# Designing a minibinder for a charged helix with a greasy stripe

This site on a DUF3006 domain-containing protein from Gemmiger poses a mixed chemical problem. An arginine-rich helix carries a stripe of leucine and isoleucine, while neighboring strands and loops bear acidic groups. A binder meets positive, nonpolar and negative surfaces close together.

Target sequence: MLCSVDRITPRTVYLEDEEGRTLTVAPDQLAPGVAEGDLVRQESDNLWHTDPAATEARRARIRARLDRLNRKEP

Starting binder, 77 residues: SMIKKYKAEIKILAAQLNALQAIVDALEKEAEALRKKGLEDSPEGKRLTSKIFKLESVMYRKVKKVDALDEKIAALQ

This is the structural model for those sequences.
Amino acid sequence: MLCSVDRITPRTVYLEDEEGRTLTVAPDQLAPGVAEGDLVRQESDNLWHTDPAATEARRARIRARLDRLNRKEP
Amino acid sequence: SMIKKYKAEIKILAAQLNALQAIVDALEKEAEALRKKGLEDSPEGKRLTSKIFKLESVMYRKVKKVDALDEKIAALQ
Repeated sequence: MLCSVDRITPRTVYLEDEEGRTLTVAPDQLAPGVAEGDLVRQESDNLWHTDPAATEARRARIRARLDRLNRKEP
Repeated sequence: SMIKKYKAEIKILAAQLNALQAIVDALEKEAEALRKKGLEDSPEGKRLTSKIFKLESVMYRKVKKVDALDEKIAALQ
């Protein structure tokens, strides 16, 4: 599940999932170097890591669908 | 017919997706301008990244709806 890091406080990290729902996690569940505004995924180590490849894959799928829809005329 | 209804729904979603993409494109231009100044990690740069992510999440949910409608149409043909 890909999430956005909305806010990091000393006690709580606020994530927003793809459905727009807020999750809360402990700051020690973030991999080193994760910051507010990053896109993250929980990995097999149970830490949330940045996932730029998943972000680009989602963006590519959106663009491919838009390209198809815009070429499909009534 | 159901196929005509599903195609109408896809047209609405396509219009919504195109409108959202235009907004994302504008935000991407702002983010690019900040990146050229070395400010992508500034508070403003991070705010743009988060806003783009949230809009793209809305778009992705609509893309999934289009895919589901396409499957329904295919099942009826």

Every structure and outcome here is a computed view of the interface, and none comes from an experiment.

At the start, binder helix 1 lays Ala14 against target Leu69, and Leu17 and Gln21 against target Leu66. Helix 2 covers target Ile62 with Met59, Tyr60 and Val63, while acidic residues on both helices pair with target arginines. Each step mutates the baseline, meaning the best binder so far, and its mutations carry forward only if the variant comes out ahead.

## 1. What do Ser57→Phe, Asp67→Pro and Asp70→Glu do together?

They come out behind in the prediction. In the baseline, Ser57 hydrogen-bonds to target Arg58, Asp67 forms salt bridges with target Arg61 and Arg65, and Asp70 pairs with target Arg68. The variant cannot be placed reliably, so its contacts are unknown. Proline may disrupt helix 2, but its effect is not isolated.

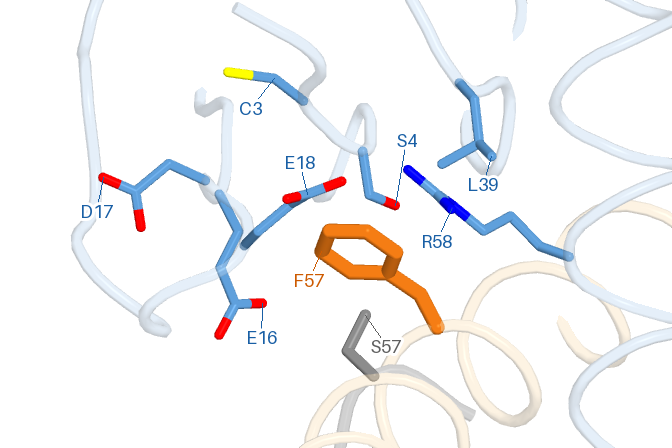
Ser57→Phe, with the old side chain gray, the new one orange, and target residues including Glu16, Glu18 and Arg58 blue. These views use one predicted model apiece and draw its polar contacts as dashes; the discussion ignores those that don't recur across predictions.

## 2. How do Ala14→Lys, Ser57→Arg and Asp67→Val fare?

The predicted loss is large, and no dependable binding arrangement emerges. Lysine puts a long, charged chain where alanine meets target Leu69, arginine brings like charge toward target Arg58, and valine cannot keep Asp67's salt bridges. Any of these could contribute.

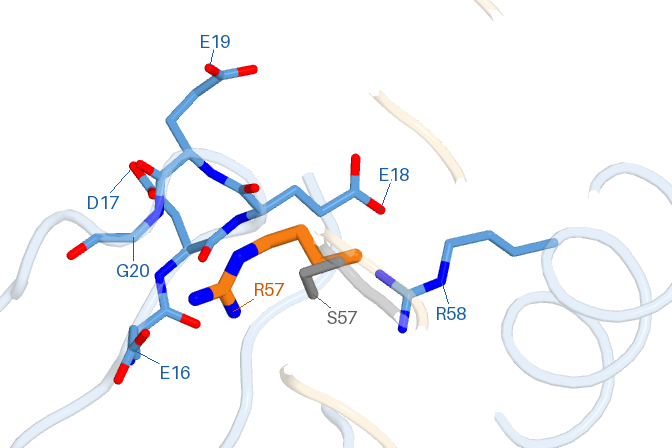
Ser57→Arg laid onto the earlier design's pose, near target Glu16, Glu18 and Arg58.

## 3. What happens with Thr49→Gly?

It is predicted to be harmless, with no gain, so threonine stays. On helix 2, Thr49 only grazes target Gly37, and glycine makes no lasting contact. There seems to be little interaction here to lose.

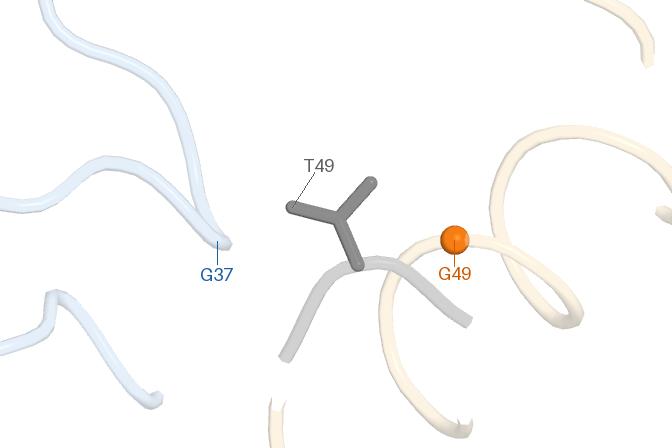
Thr49→Gly beside target Gly37.

## 4. What does Gln21→Leu change?

The variant comes out about level in the prediction and is not kept. Leucine preserves glutamine's packing against target Leu66 and also reaches target Arg63, while binder Asp70 trades target Arg68 for Arg65. Either side chain apparently offers enough carbon surface for this spot.

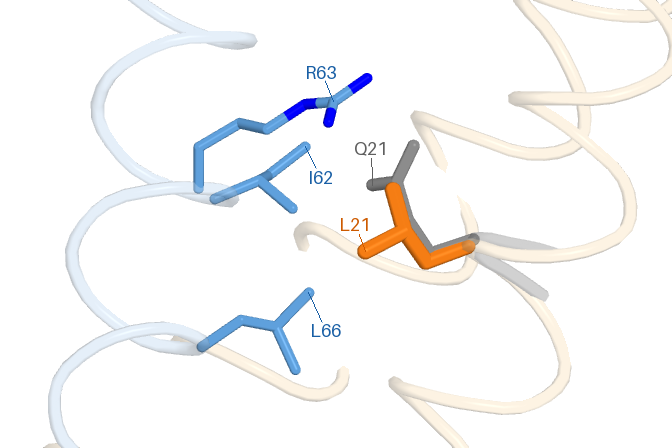
Gln21→Leu with target Ile62, Arg63 and Leu66.

## 5. Where do Glu56→Arg, Arg61→Thr and Val63→Ile lead?

This combination is predicted to bind worse. In the baseline, Glu56 pairs with target Arg59, binder Arg61 hydrogen-bonds to the backbone of target Glu18, and Val63 rests on target Ile62 and Arg65. The new contacts are uncertain. Charge reversal opposite target Arg59 is a plausible cause, though the other mutations may share the blame.

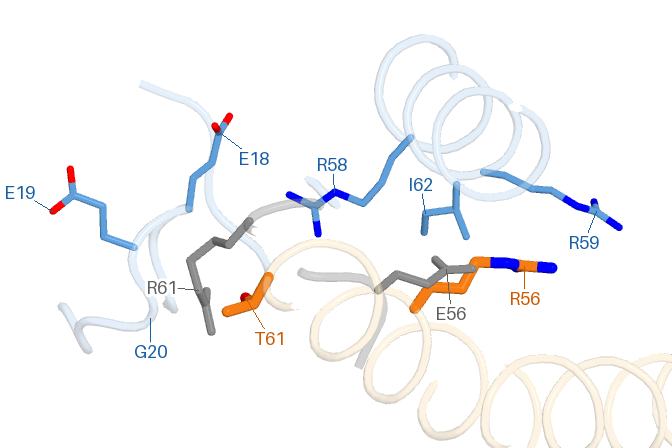
Glu56→Arg and Arg61→Thr with target Glu18, Glu19, Arg58 and Arg59.

## 6. What is the effect of Ser50→Thr?

It brings a predicted gain, and Thr50 joins the baseline. Serine on helix 2 brushes target Ser4 and Gly37, and threonine touches target Asp6 and Gly37 just as lightly. Farther along, binder Asp67 gains packing against target Arg65. These small differences do not clearly explain the improvement.

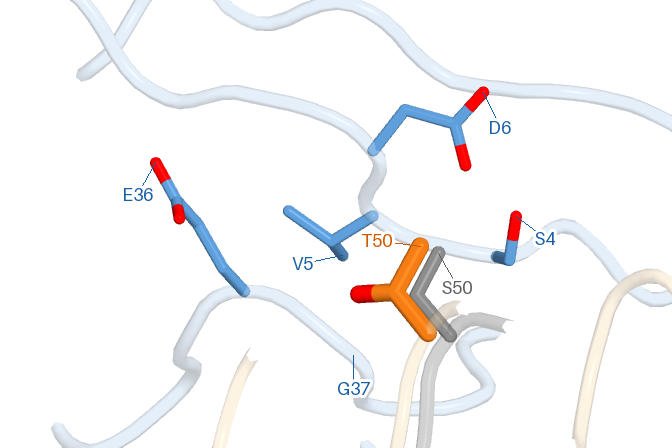
Ser50→Thr near target Ser4, Asp6 and Gly37.

## 7. How does the interface respond to Val63→Asp?

The mutation is predicted to be very harmful. Valine sits against target Ile62 and Arg65, whereas the aspartate variant has no trustworthy placement. Despite the nearby arginines, this position probably needs a nonpolar group, since pressing a carboxylate against isoleucine costs it its surrounding water.

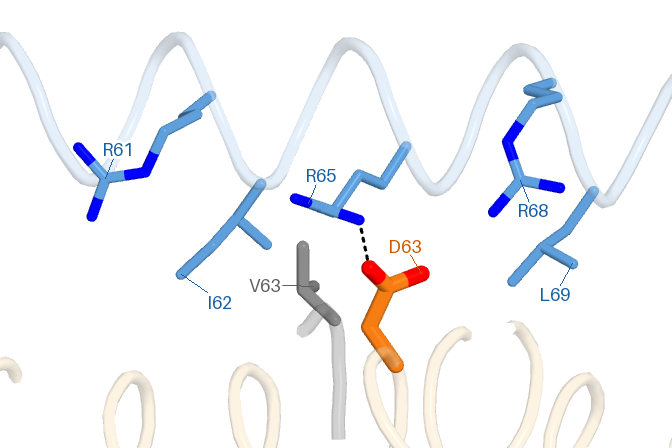
Val63→Asp among target Ile62, Arg65 and Leu69.

## 8. What follows from Ala14→Asn?

The design falls far behind in the prediction. Alanine's methyl group lies against target Leu69, and with asparagine the binder's position becomes uncertain. A larger, polar side chain may fit poorly at this close nonpolar contact, a reading consistent with the lysine in step 2.

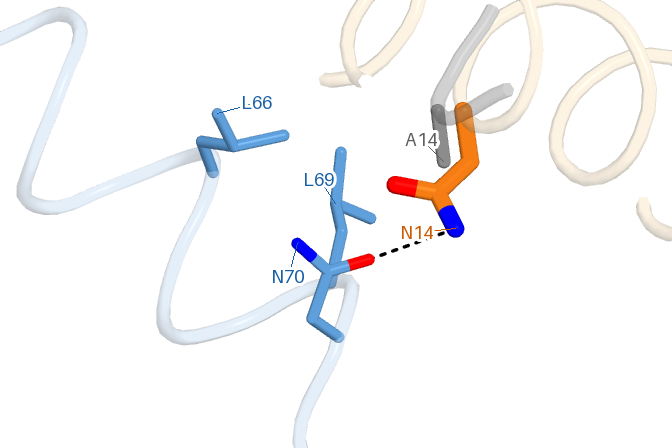
Ala14→Asn with target Leu66, Leu69 and Asn70.

## 9. What comes of Lys46→Arg, Thr50→Ile and Glu56→Leu?

Together they give a predicted loss. Arg46 lacks lysine's faint contact with target Glu36, which Ile50 now leans against. Leu56 gives up the salt bridge to target Arg59 and only skims that helix, while binder Phe53 leaves target Arg58 for Gly37. As in step 5, losing Glu56's charge may matter, but neither step tests it alone.

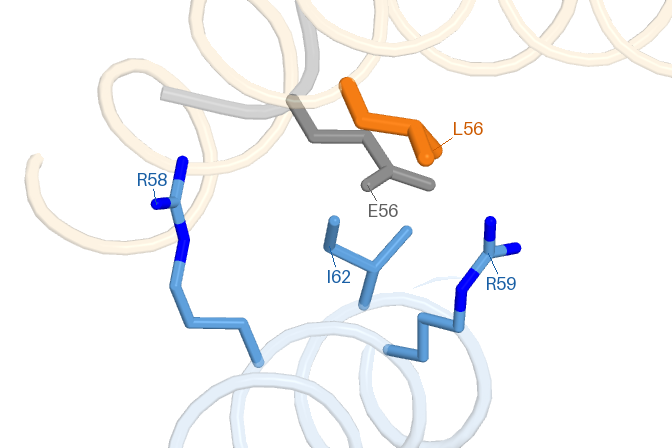
Glu56→Leu facing target Arg58, Arg59 and Ile62.

## 10. How does Tyr60→Asp fare?

It comes out ahead in the prediction and is carried forward. Tyrosine lies across target Arg58, Arg61 and Ile62, with a hydrogen bond to target Arg61. Aspartate still touches target Arg58 and replaces that hydrogen bond with a salt bridge, suggesting that a compact acid suits these arginines better than a ring.

Neighboring contacts also change. Binder Phe53 exchanges target Ser4, Leu39 and Arg58 for Gly37 and Thr55, and binder Lys54 settles against target Glu36.

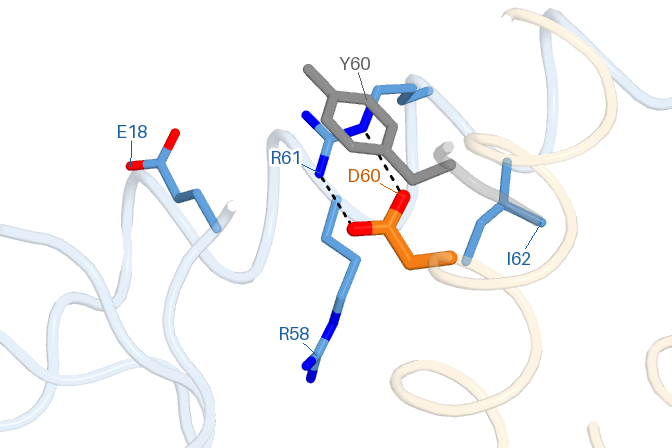
Tyr60→Asp with target Glu18, Arg58, Arg61 and Ile62.

## 11. What does Ser57→Met do?

The variant is predicted to bind much worse. Serine now makes only glancing contact with target Ser4 and Arg58, whereas methionine presses against target Glu16. Binder Arg61 loses its salt bridge to that glutamate and hydrogen-bonds to the backbone of target Glu19, and binder Lys54 loses its pairing with target Glu36. The new packing seems to displace more useful charge pairs.

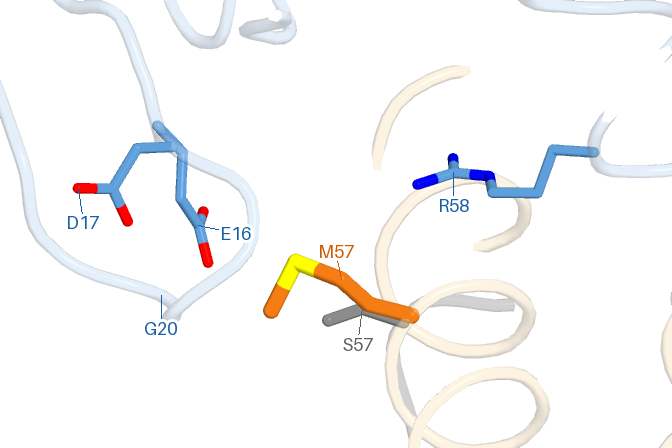
Ser57→Met near target Glu16 and Arg58, with the old binder laid onto the new pose.

## 12. What happens with Asp67→Asn?

The prediction is essentially unchanged, so the baseline keeps aspartate. Its salt bridges to target Arg65 and Arg68 give way to asparagine's hydrogen bond to target Arg65. Binder Asp70 switches from target Arg68 to Arg65, perhaps making up for the missing charge, and binder Val66 moves from target Leu69 to Arg65.

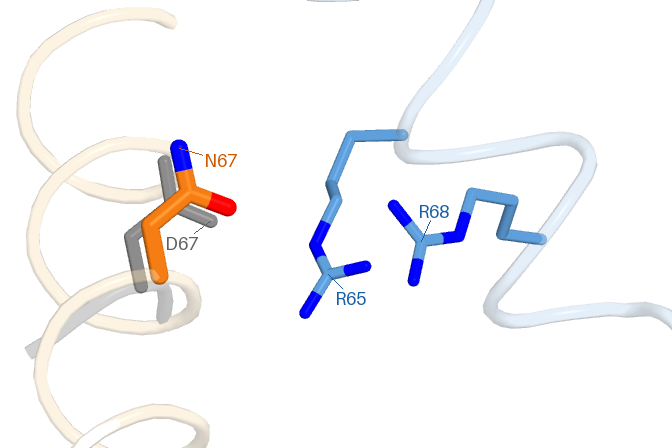
Asp67→Asn beside target Arg65 and Arg68.

## 13. How do Lys54→Met, Glu56→Ala and Asp60→Glu compare with the baseline?

They come out far behind in the prediction. The original residues form salt bridges with target Glu36, Arg59 and Arg61, respectively, and the variant's contacts cannot be assigned. Methionine and alanine remove charges, while glutamate keeps its charge on a longer arm. Lost pairing is a likely explanation, although no single mutation can be blamed.

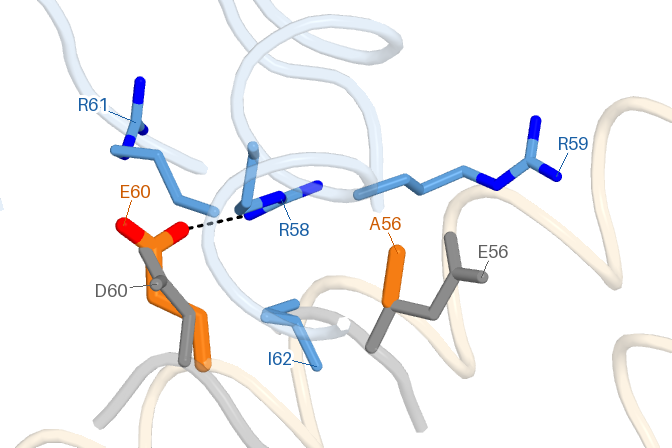
Asp60→Glu and Glu56→Ala with target Arg58, Arg59, Arg61 and Ile62.

## 14. What results from Leu17→Tyr, Ser57→Ala and Asp67→Gln?

A large predicted loss results, with no well-defined complex. Tyrosine may be too bulky where Leu17 meets target Leu66. Alanine removes the hydroxyl of a lightly engaged serine, and glutamine removes the charge facing target Arg65 and Arg68. Step 12 suggests that this charge loss alone is unlikely to be the cause.

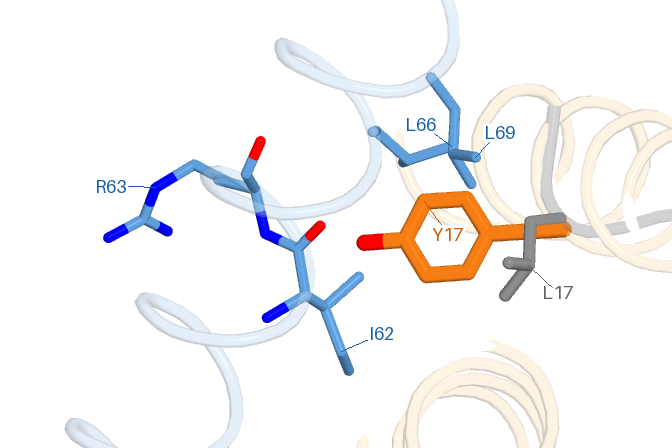
Leu17→Tyr laid onto the earlier design's pose, near target Ile62, Leu66 and Leu69.

## 15. What is the effect of Met59→Phe?

Predicted binding is far worse. Methionine on helix 2 fits against target Ile62, but the phenylalanine variant finds no convincing position. Both residues are nonpolar, so shape is the likelier issue: a flexible chain can adapt where a rigid ring cannot.

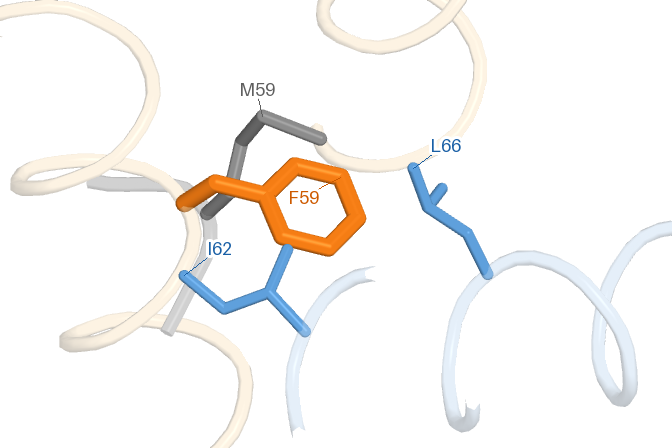
Met59→Phe with target Ile62 and Leu66.

## 16. Where do Leu17→Ile, Ile52→Gln and Lys54→Arg lead?

The set is predicted to be strongly harmful. Ile17 still meets target Leu66, Gln52 grazes target Arg59 as isoleucine does, and Arg54 keeps the salt bridge to target Glu36 without lysine's packing. Binder Asp60 gains contact with target Ile62, while binder Glu28 loses its bridge to target Arg59. That loss may contribute, but the contacts explain little of so large a drop.

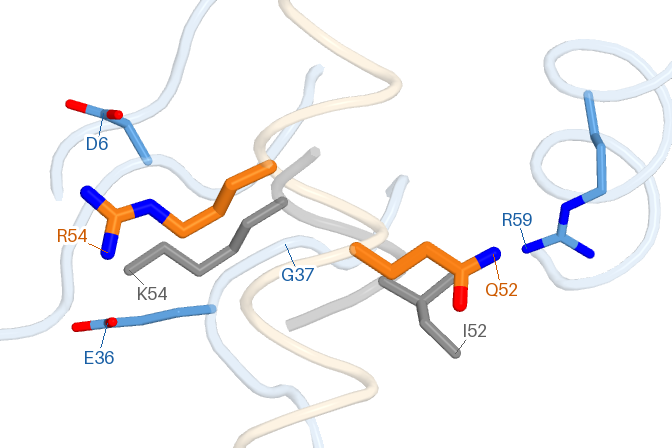
Lys54→Arg and Ile52→Gln near target Asp6, Glu36 and Arg59.

## 17. What do Gln21→Met, Glu28→Pro and Phe53→Leu do together?

They produce a steep predicted loss. Met21 touches target Arg63 as well as Leu66, and Leu53 keeps target Gly37 but loses Thr55. Binder Glu56 leaves target Ile62, packing against Arg59 and pairing with Arg58. Pro28 forfeits the salt bridge to target Arg59 and may distort helix 1. The same bridge vanishes in step 16, which hints at its value without isolating it.

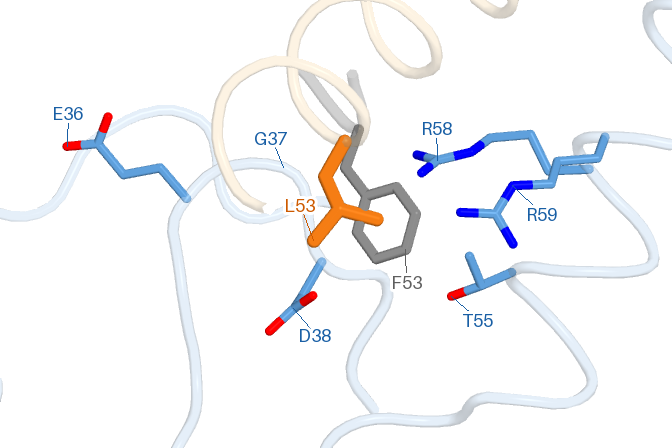
Phe53→Leu with target Gly37, Thr55 and Arg58.

## 18. How does the interface respond to Asn18→Asp?

The variant lands well behind in the prediction, by a large margin. Asparagine on helix 1 hydrogen-bonds to target Asn70, whereas aspartate scarcely reaches target Leu66 and Asn70. The binder shifts: its Phe53 moves from target Gly37 and Thr55 to Leu2 and Cys3, its Lys46 pairs with target Asp38, and its Lys54 stops packing against target Glu36. The two side chains are similar in size, so the lost hydrogen-bond donor or the added charge is probably responsible.

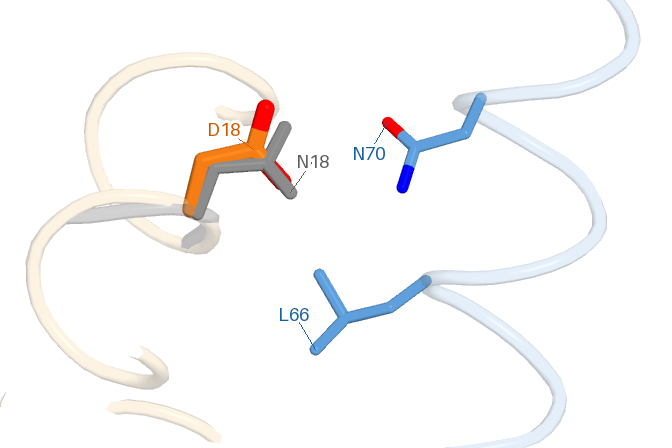
Asn18→Asp beside target Leu66 and Asn70, with the old binder laid onto the new pose.

## 19. What comes of Phe53→Ala, Arg61→Lys and Asp67→Asn?

The combination is predicted to be helpful, and all three mutations are kept. Ala53 stays against target Gly37 but gives up Thr55. Binder Lys61 retains arginine's salt bridge to target Glu16 and adds one to target Asp6. Asn67 hydrogen-bonds to target Arg65, and binder Asp70 again moves there from target Arg68. Since Asp67→Asn alone is neutral in step 12, the gain probably involves position 53, position 61 or both.

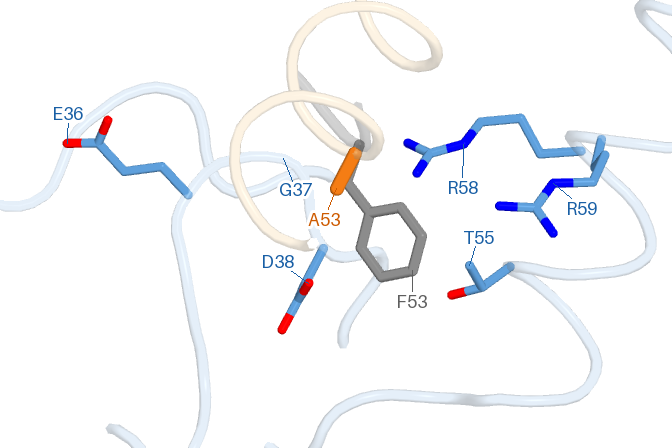
Phe53→Ala with target Gly37, Thr55 and Arg58.

## What this target wants from a binder

The best design comes from step 19 and finishes far ahead of the start in the prediction. It carries Ser50→Thr, Phe53→Ala, Tyr60→Asp, Arg61→Lys and Asp67→Asn.

Final binder: SMIKKYKAEIKILAAQLNALQAIVDALEKEAEALRKKGLEDSPEGKRLTTKIAKLESVMDKKVKKVNALDEKIAALQ

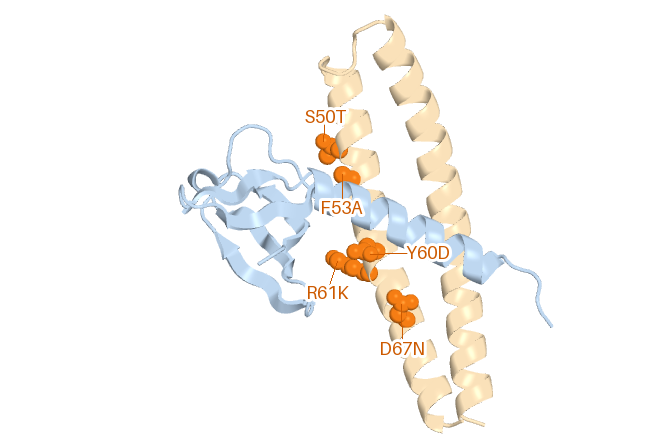
The whole final complex, with the target pale blue, the binder pale orange and side chains that differ from the start as orange spheres.

The predictions favor closely fitted nonpolar side chains along the target's stripe: binder Ala14 and Val66 on target Leu69, Leu17 on target Leu66, and Met59 and Val63 on target Ile62. At the stripe's end, they prefer a neutral amide, binder Asn18, opposite target Asn70.

Around this core they favor complementary charges. Binder Glu28 and Glu56 pair with target Arg59, Asp25 with target Arg63, Asp60 with target Arg61, and Asp70 with target Arg65. On the acidic side, binder Lys54 meets target Glu36, and Lys61 meets target Asp6 and Glu16. Of these, only Asp60 is supported by a gain from a single mutation.

Elsewhere on the binder, the predictions prefer threonine to serine at 50 and tolerate Leu21, Gly49 and Asn67, and the best design needs no ring at 53. They disfavor larger polar groups at 14, acids at 18 or 63, a ring at 59 and a long side chain at 57. Helix prolines and removal of Glu56 also look worth avoiding, though that evidence comes only from combined mutations.